Q: The target is a bacterial AraC effector-binding domain-containing protein, with this sequence: MGENRMVSIRIERKEAFNVIGAKTWIPGTDNNAFGEFWKRCHQEGDIEKIKKFNTMKKSSQTKSAILGLSCTEKDPSVRSFYFYIAVETDEISNQGEYEVYRVKPYEWAIFTCDGHDINALMECEMHAWAEWLPNNSLYEHDNGPELEVYFDENKIEYWLPIRRKEQ

The starting minibinder is: SEKEKVLEAMENPKYAKALKRILEYMAKRNEELKKIKIEEIKSPEDLREKFEEYWPIIIDASGILGFIFLRKI

Computed backbone of the complex, before any changes:
């Protein structure tokens, strides 16, 4: 059903921005951890609480989207990282159980596919890693967080940090 | 197991092609995986053998399979 989804791509330079959200540790061997964390956050009302920190901002980079942010802070020899369910915010300090993370300025390859489900996200990620990066003569993967960006319009984007290859 | 999920995905030609290209990308950036001669991978069986042989290194390489198969499935 979704096997013929079209993946489109754009490149955009984005300014730094803060996100605030619920944080969890993703162990490299637990492939259920993402779904369980999303489910828990929905069940505990975290999504609604987190959304309240998404206020009007001078320089919004992700507007009112709900974000899944995968950090690159893991040890390369241990495939584990922190994951946030978050929104963009003007907050600079943690708020109760919710933690602020600062996304640095990056150039982003932004992959878009129709739908809000895991299959749409998987198609974007497969295209990025199997087609776009290996065939790209100008850009390589940059060391930064990766984003799943969920818009209200039933649209998902996958944001991959990139940089120009050295010549 | 996570290895079994990746190996099972190789039965789908679309995913086998994708996994080979991901391995090529990792091999350019990872010192242990650079030893893999990608040009010698001619068949699905060759690909499976490399994933099995190098699995500890592949699973530990920065994030790629985890984002696609191991952490988001």
């Amino acid at each position: 059903m979704g096997e013929n989804r079209m993946v489109s791509i754009r490149i955009e330079r984005k300014e730094a921005f803060n996100v605030i959200g619920a944080k969890t540790w993703i162990p490299g061997t637990d492939n259920n951890a993402f779904g369980e964390f999303w489910k828990r956050c929905h069940q505990e009302g975290d999504i609604e609480k987190i959304k309240k920190f998404n206020t009007m901002k001078k320089s919004s980079q992700t507007k009112s989207a709900i974000l899944g942010l995968s950090c690159t802070e893991k040890d390369p020899s241990v495939r584990s990282f922190y994951f946030y369910i978050a929104v963009e915010t003007d907050e600079i300090s943690n708020q109760g159980e919710y933690e602020v993370y600062r996304v640095k300025p990056y150039e982003w390859a932004i992959f878009t596919c129709d739908g809000h489900d895991i299959n749409a996200l998987m198609e974007c990620e497969m295209h990025a890693w199997a087609e776009w990066l290996p065939n790209n003569s100008l850009y390589e993967h940059d060391n930064g967080p990766e984003l799943e960006v969920y818009f209200d319009e039933n649209k998902i984007e996958y944001w991959l940090p990139i940089r120009r290859k050295e010549q | 197991s996570e290895k079994e999920k990746v190996l099972e995905a190789m039965e789908n030609p679309k995913y086998a092609k994708a996994l080979k290209r991901i391995l090529e990308y990792m091999a350019k950036r990872n010192e242990e995986l650079k030893k893999i001669k990608i040009e010698e991978i001619k068949s699905p069986e060759d690909l499976r053998e490399k994933f099995e042989e190098y699995w500890p290194i592949i699973i530990d390489a920065s994030g790629i399979l985890g984002f696609i198969f191991l952490r988001k499935i």

All structures and binding effects here are computed predictions, with no experimental measurements behind them.

What do the binder changes R21Q and D60E do?

A: They make it less likely to bind, by the model. Neither version has a reliable placement on the target, so contacts cannot say why. The start remains the parent sequence.

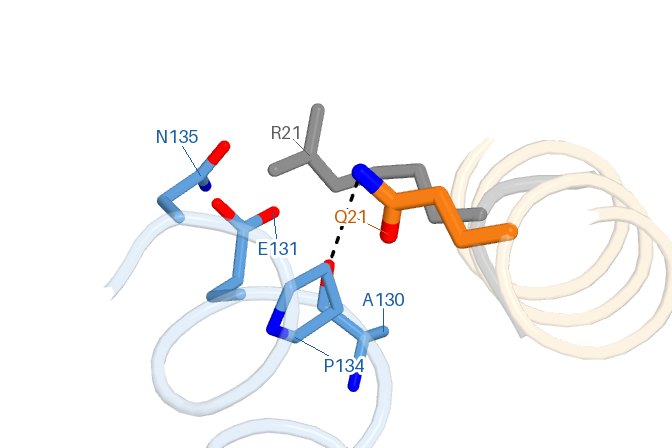
R21Q near target Ala130, Glu131 and Asn135, with old side chains gray, new ones orange and target residues blue. Throughout, dashed lines are the polar contacts of just the one model drawn; some don't hold up in repeat predictions, and the text doesn't count them.

Q: What about Y25T with F67R?

A: The model finds binding more likely, and this becomes the parent sequence. A defined complex appears, where Arg67 forms a salt bridge with target Glu146 and hydrogen-bonds to the backbone of Pro76. Thr25 only grazes target Pro134. The arginine plausibly anchors the binder, though neither change is tested alone.

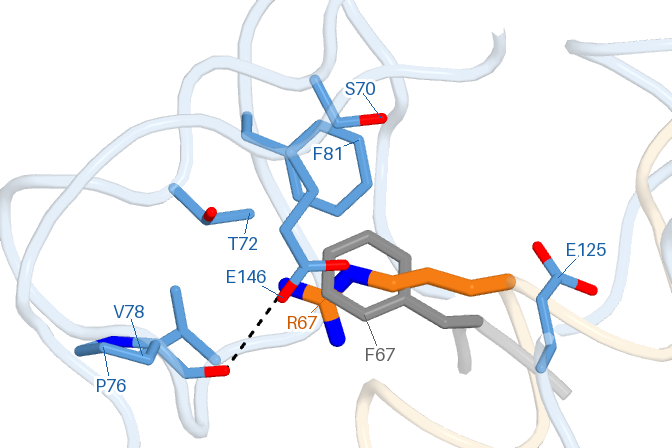
F67R with target Thr72, Pro76 and Glu146.

Q: And A61E with I64L?

A: Predicted binding is far less likely. Ile64 rests against target Trp129 in the parent sequence, while Ala61 has no lasting contact. The variant cannot be placed reliably, and either change could be responsible.

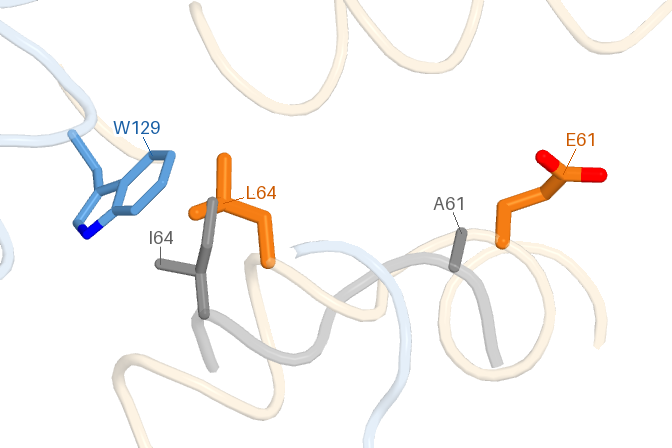
I64L and A61E with target Trp129.

Q: How do S1R, K14H and K72M fare?

A: This variant is much less likely to bind, by the model, and has no settled position. Ser1 and Lys72 had only marginal contacts, but Lys14 paired with target Glu123. Mostly uncharged histidine may replace it poorly.

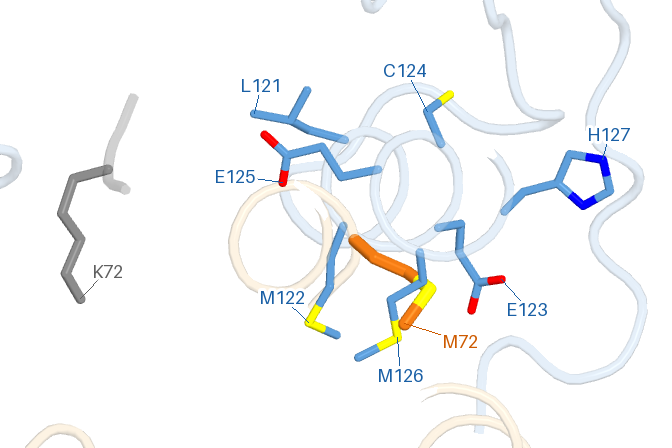
K72M laid onto the earlier pose, near target Met122 and Glu125.

Q: What follows from Y15K and I64P?

A: The modelled chance of binding falls sharply. Tyr15 lay against target Met122 and Met126 and hydrogen-bonded to Glu123, while Ile64 met Trp129. No dependable complex remains, perhaps because lysine suits the greasy methionines poorly.

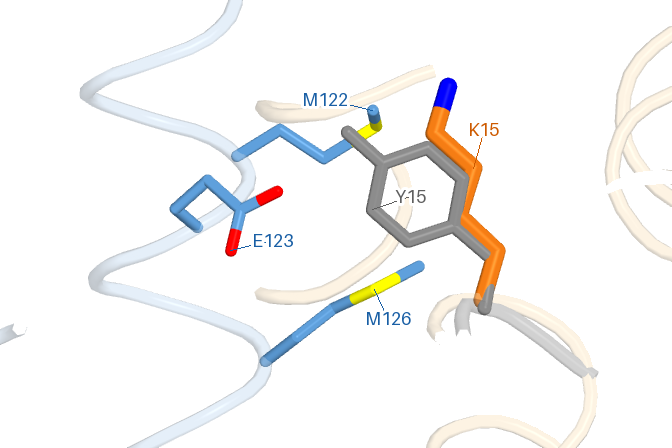
Y15K laid onto the earlier pose, with target Met122, Glu123 and Met126.

Q: What does K72R do alone?

A: Binding becomes more likely in the model, so the change is kept. Lys72 just brushed target Ile118, whereas Arg72 lies against Met122 and forms a salt bridge with Glu125. Arginine's longer reach probably helps.

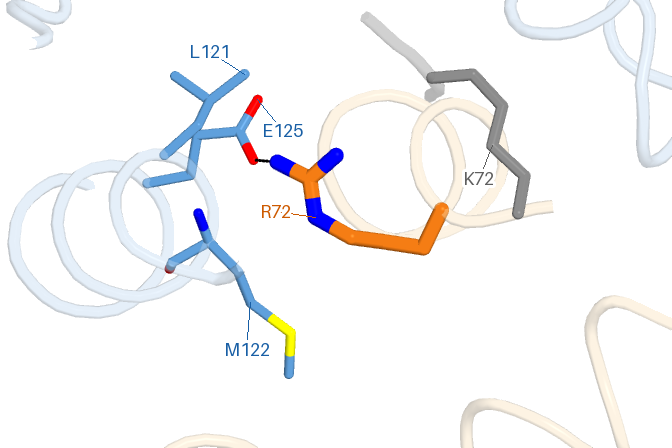
K72R, with the old binder laid onto the new pose, beside target Met122 and Glu125.

Q: And S62D with R71W?

A: The model rates binding far less likely and finds no trustworthy arrangement. Ser62 hydrogen-bonded through its backbone to target Arg79. Arg71 contacted target Phe34 and bridged Glu125 and Glu148, an acidic pair that bulky, neutral tryptophan presumably cannot satisfy.

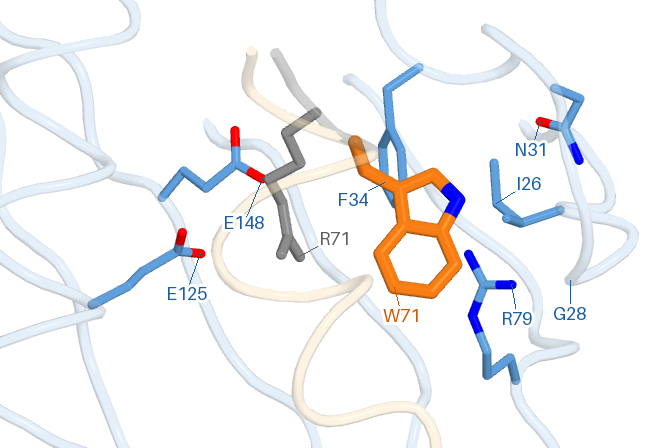
R71W with target Phe34, Glu125 and Glu148.

Q: What happens with R67N?

A: This single change leaves the binder much less likely to bind, by the model. Arg67 touched target Thr72 and Trp129 and paired with Glu146. With short, neutral asparagine the complex is no longer well defined, suggesting that length, charge or both matter.

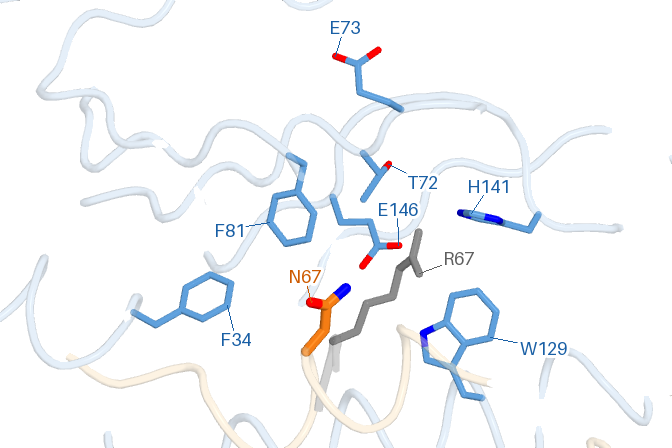
R67N with target Thr72, Trp129 and Glu146.

Q: How about K14R, T25Y and I64P?

A: Together they raise the predicted likelihood of binding, giving a new parent sequence. Arg14 keeps the salt bridge to target Glu123 and adds contact with Asn4. The restored Tyr25 covers target Trp129, Leu133 and Pro134 and hydrogen-bonds to the backbone of His141, much more than threonine managed. Pro64 still meets Trp129, so proline is tolerated in this setting.

The binder also shifts. Its Ile22 and Met26 reach target Trp129 and its Glu2 bonds to Asn31, while its Tyr15 leaves Glu123 and its Leu19 leaves Met126. No one change can take the credit.

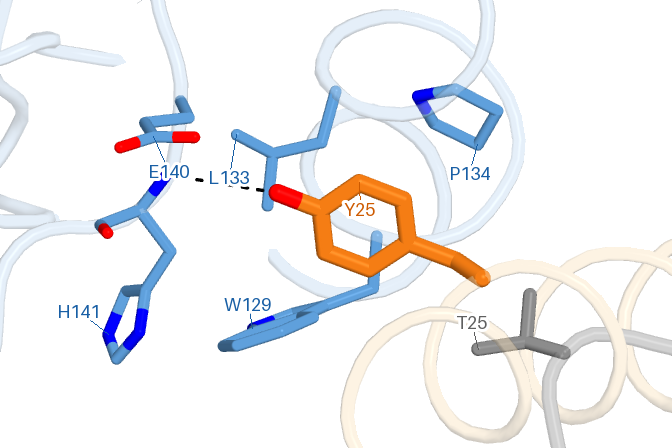
T25Y with target Trp129, Leu133, Pro134 and His141.

Q: What comes of A18L, A61L and I68M?

A: Binding is predicted to be far less likely, with no reliable placement. Ala18 sat against target Met126, Ala61 skimmed Ser77, and Ile68 nestled among Met122, Glu125, Met126 and Trp129. Larger or differently shaped side chains may disturb that fit.

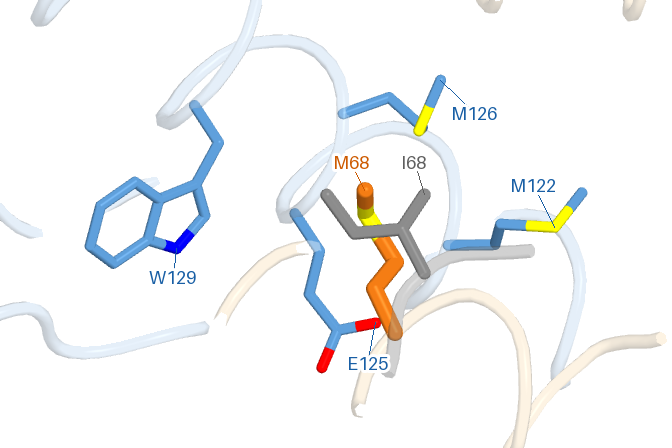
I68M with target Met122, Glu125, Met126 and Trp129.

Q: And R67E with R71A?

A: By the model, these are much less likely to bind. Glu67 loses the salt bridge to target Glu146 and puts negative charge near both it and Glu125, where repulsion is expected. Ala71 still touches target Phe34 but cannot pair with Glu125 and Glu148. The binder's Arg72 takes over those partners, apparently without making up the loss.

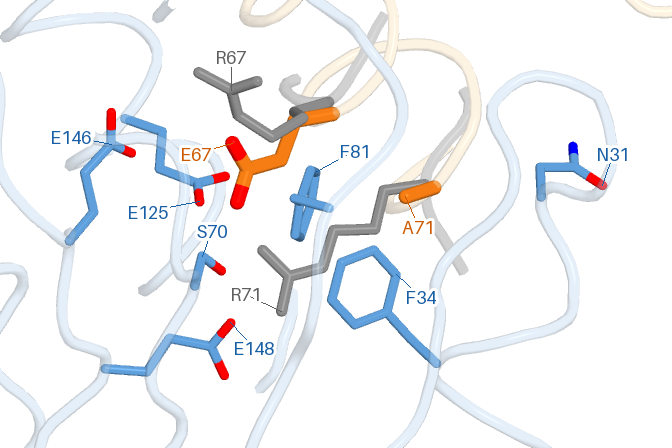
R67E and R71A with target Phe34, Glu125, Glu146 and Glu148.

Q: What about A18P, G63A and F69Y?

A: The computed likelihood of binding drops steeply, and the binder's position becomes uncertain. Ala18 and Phe69 both touched target Met126, and Gly63 made a backbone hydrogen bond with Ser77. Proline could disrupt the helix, alanine could crowd that close approach, or tyrosine's hydroxyl could suit the methionine poorly.

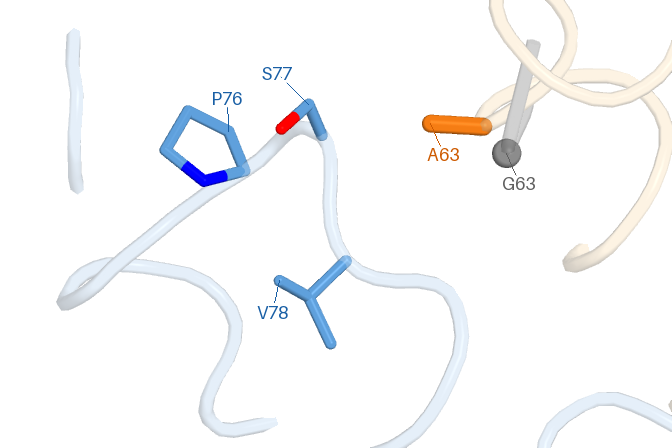
G63A with target Pro76, Ser77 and Val78.

Q: How do I59E, P64W and I68L turn out?

A: They are far less likely to bind in the model, which yields no convincing complex. Ile59 leaned on target Arg79, and Pro64 and Ile68 on Trp129. Tryptophan may be too large at 64, but the effects cannot be separated.

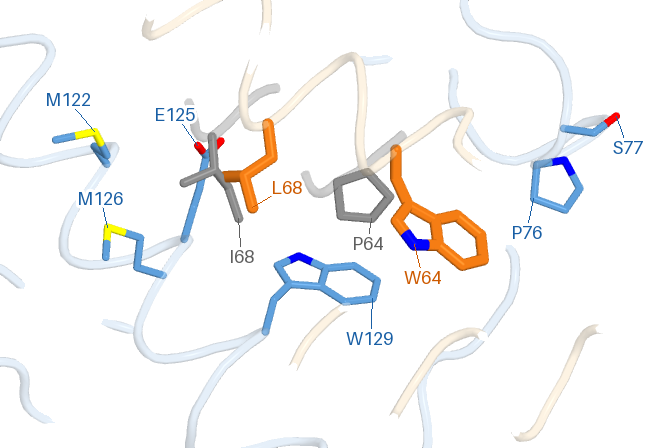
P64W and I68L with target Met126 and Trp129.

Q: And A61H with I73Q?

A: The model makes this variant far more likely to bind, and it becomes the parent sequence. His61 grazes target Ser77 as alanine did, while Gln73 keeps isoleucine's contact with target Ile118 but loses Gly35. These contacts do not explain the gain.

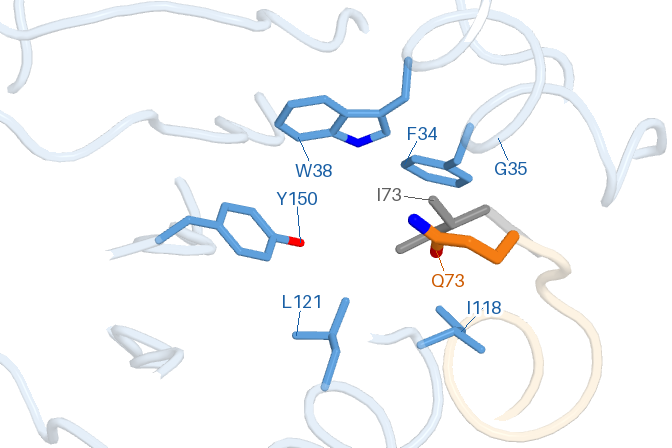
I73Q with target Gly35 and Ile118.

Q: What do I59L and R67F do?

A: Predicted binding becomes much less likely. Leu59 still rests on target Arg79. Phe67 contacts target Phe34, Thr72 and Phe81 but gives up the Glu146 salt bridge and the hydrogen bond to Val78's backbone, and the binder's Arg29 also loses Glu140. Packing alone seems a poor substitute for arginine's polar bonds.

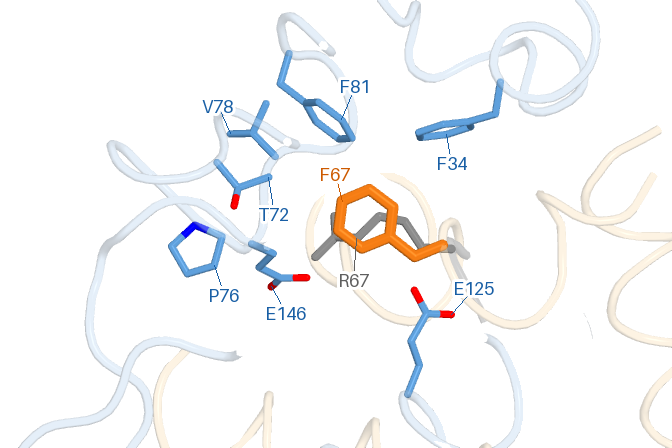
R67F with target Phe34, Thr72, Phe81 and Glu146.

Q: What about Y15L?

A: It is less likely to bind, by the model, and is not kept. Leu15 retains target Met126 but trades Met122 for Met1. Tyrosine's broad ring probably spans Met122 and Met126 better.

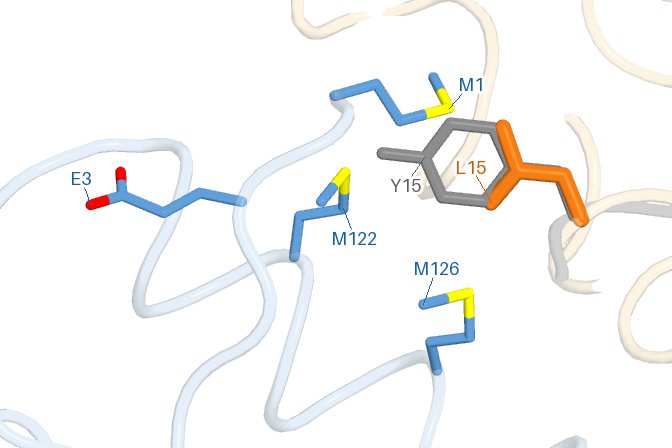
Y15L with target Met1, Met122 and Met126.

Q: Which design comes out best overall?

A: The A61H and I73Q variant, predicted to be far more likely to bind than the start. It also carries K14R, I64P, F67R and K72R, with Tyr25 restored: SEKEKVLEAMENPRYAKALKRILEYMAKRNEELKKIKIEEIKSPEDLREKFEEYWPIIIDHSGPLGRIFLRRQ

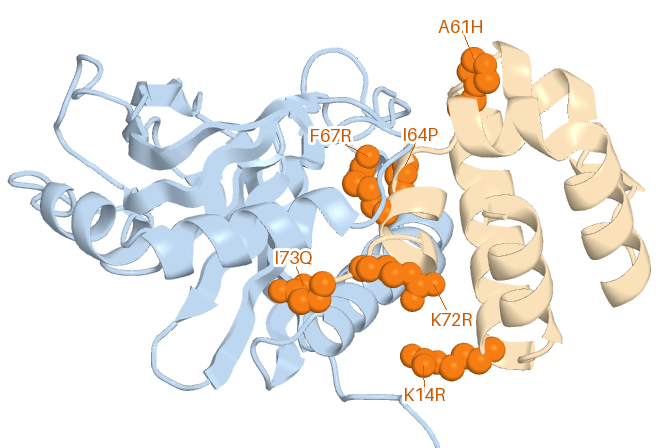
The final complex, with the target pale blue, the binder pale orange and side chains differing from the start as orange spheres.

Q: What does this target want from a binder?

A: The predictions favor nonpolar packing flanked by positive charges. Binder Tyr15, Ala18, Ile68 and Phe69 cover target Met126, while binder Ile22, Tyr25, Met26, Pro64 and Ile68 surround Trp129. Broad rings appear to suit 15 and 25, and compact residues 18, 63 and 64.

Arginines meet the target's glutamates: binder Arg67 pairs with Glu146, Arg71 with Glu125 and Glu148, Arg14 with Glu123, Arg21 with Glu131, and Arg29 with Glu140. Single changes support arginine at 67 and 72 and tyrosine at 15, although Arg72 ends up bonding through its backbone to target Asn31.

The predictions disfavor neutral or acidic replacements at 67 and leucine at 15. Less certainly, since those changes came in groups, they argue against removing the charge at 71, replacing Ile68, or adding bulk at 18, 63 or 64.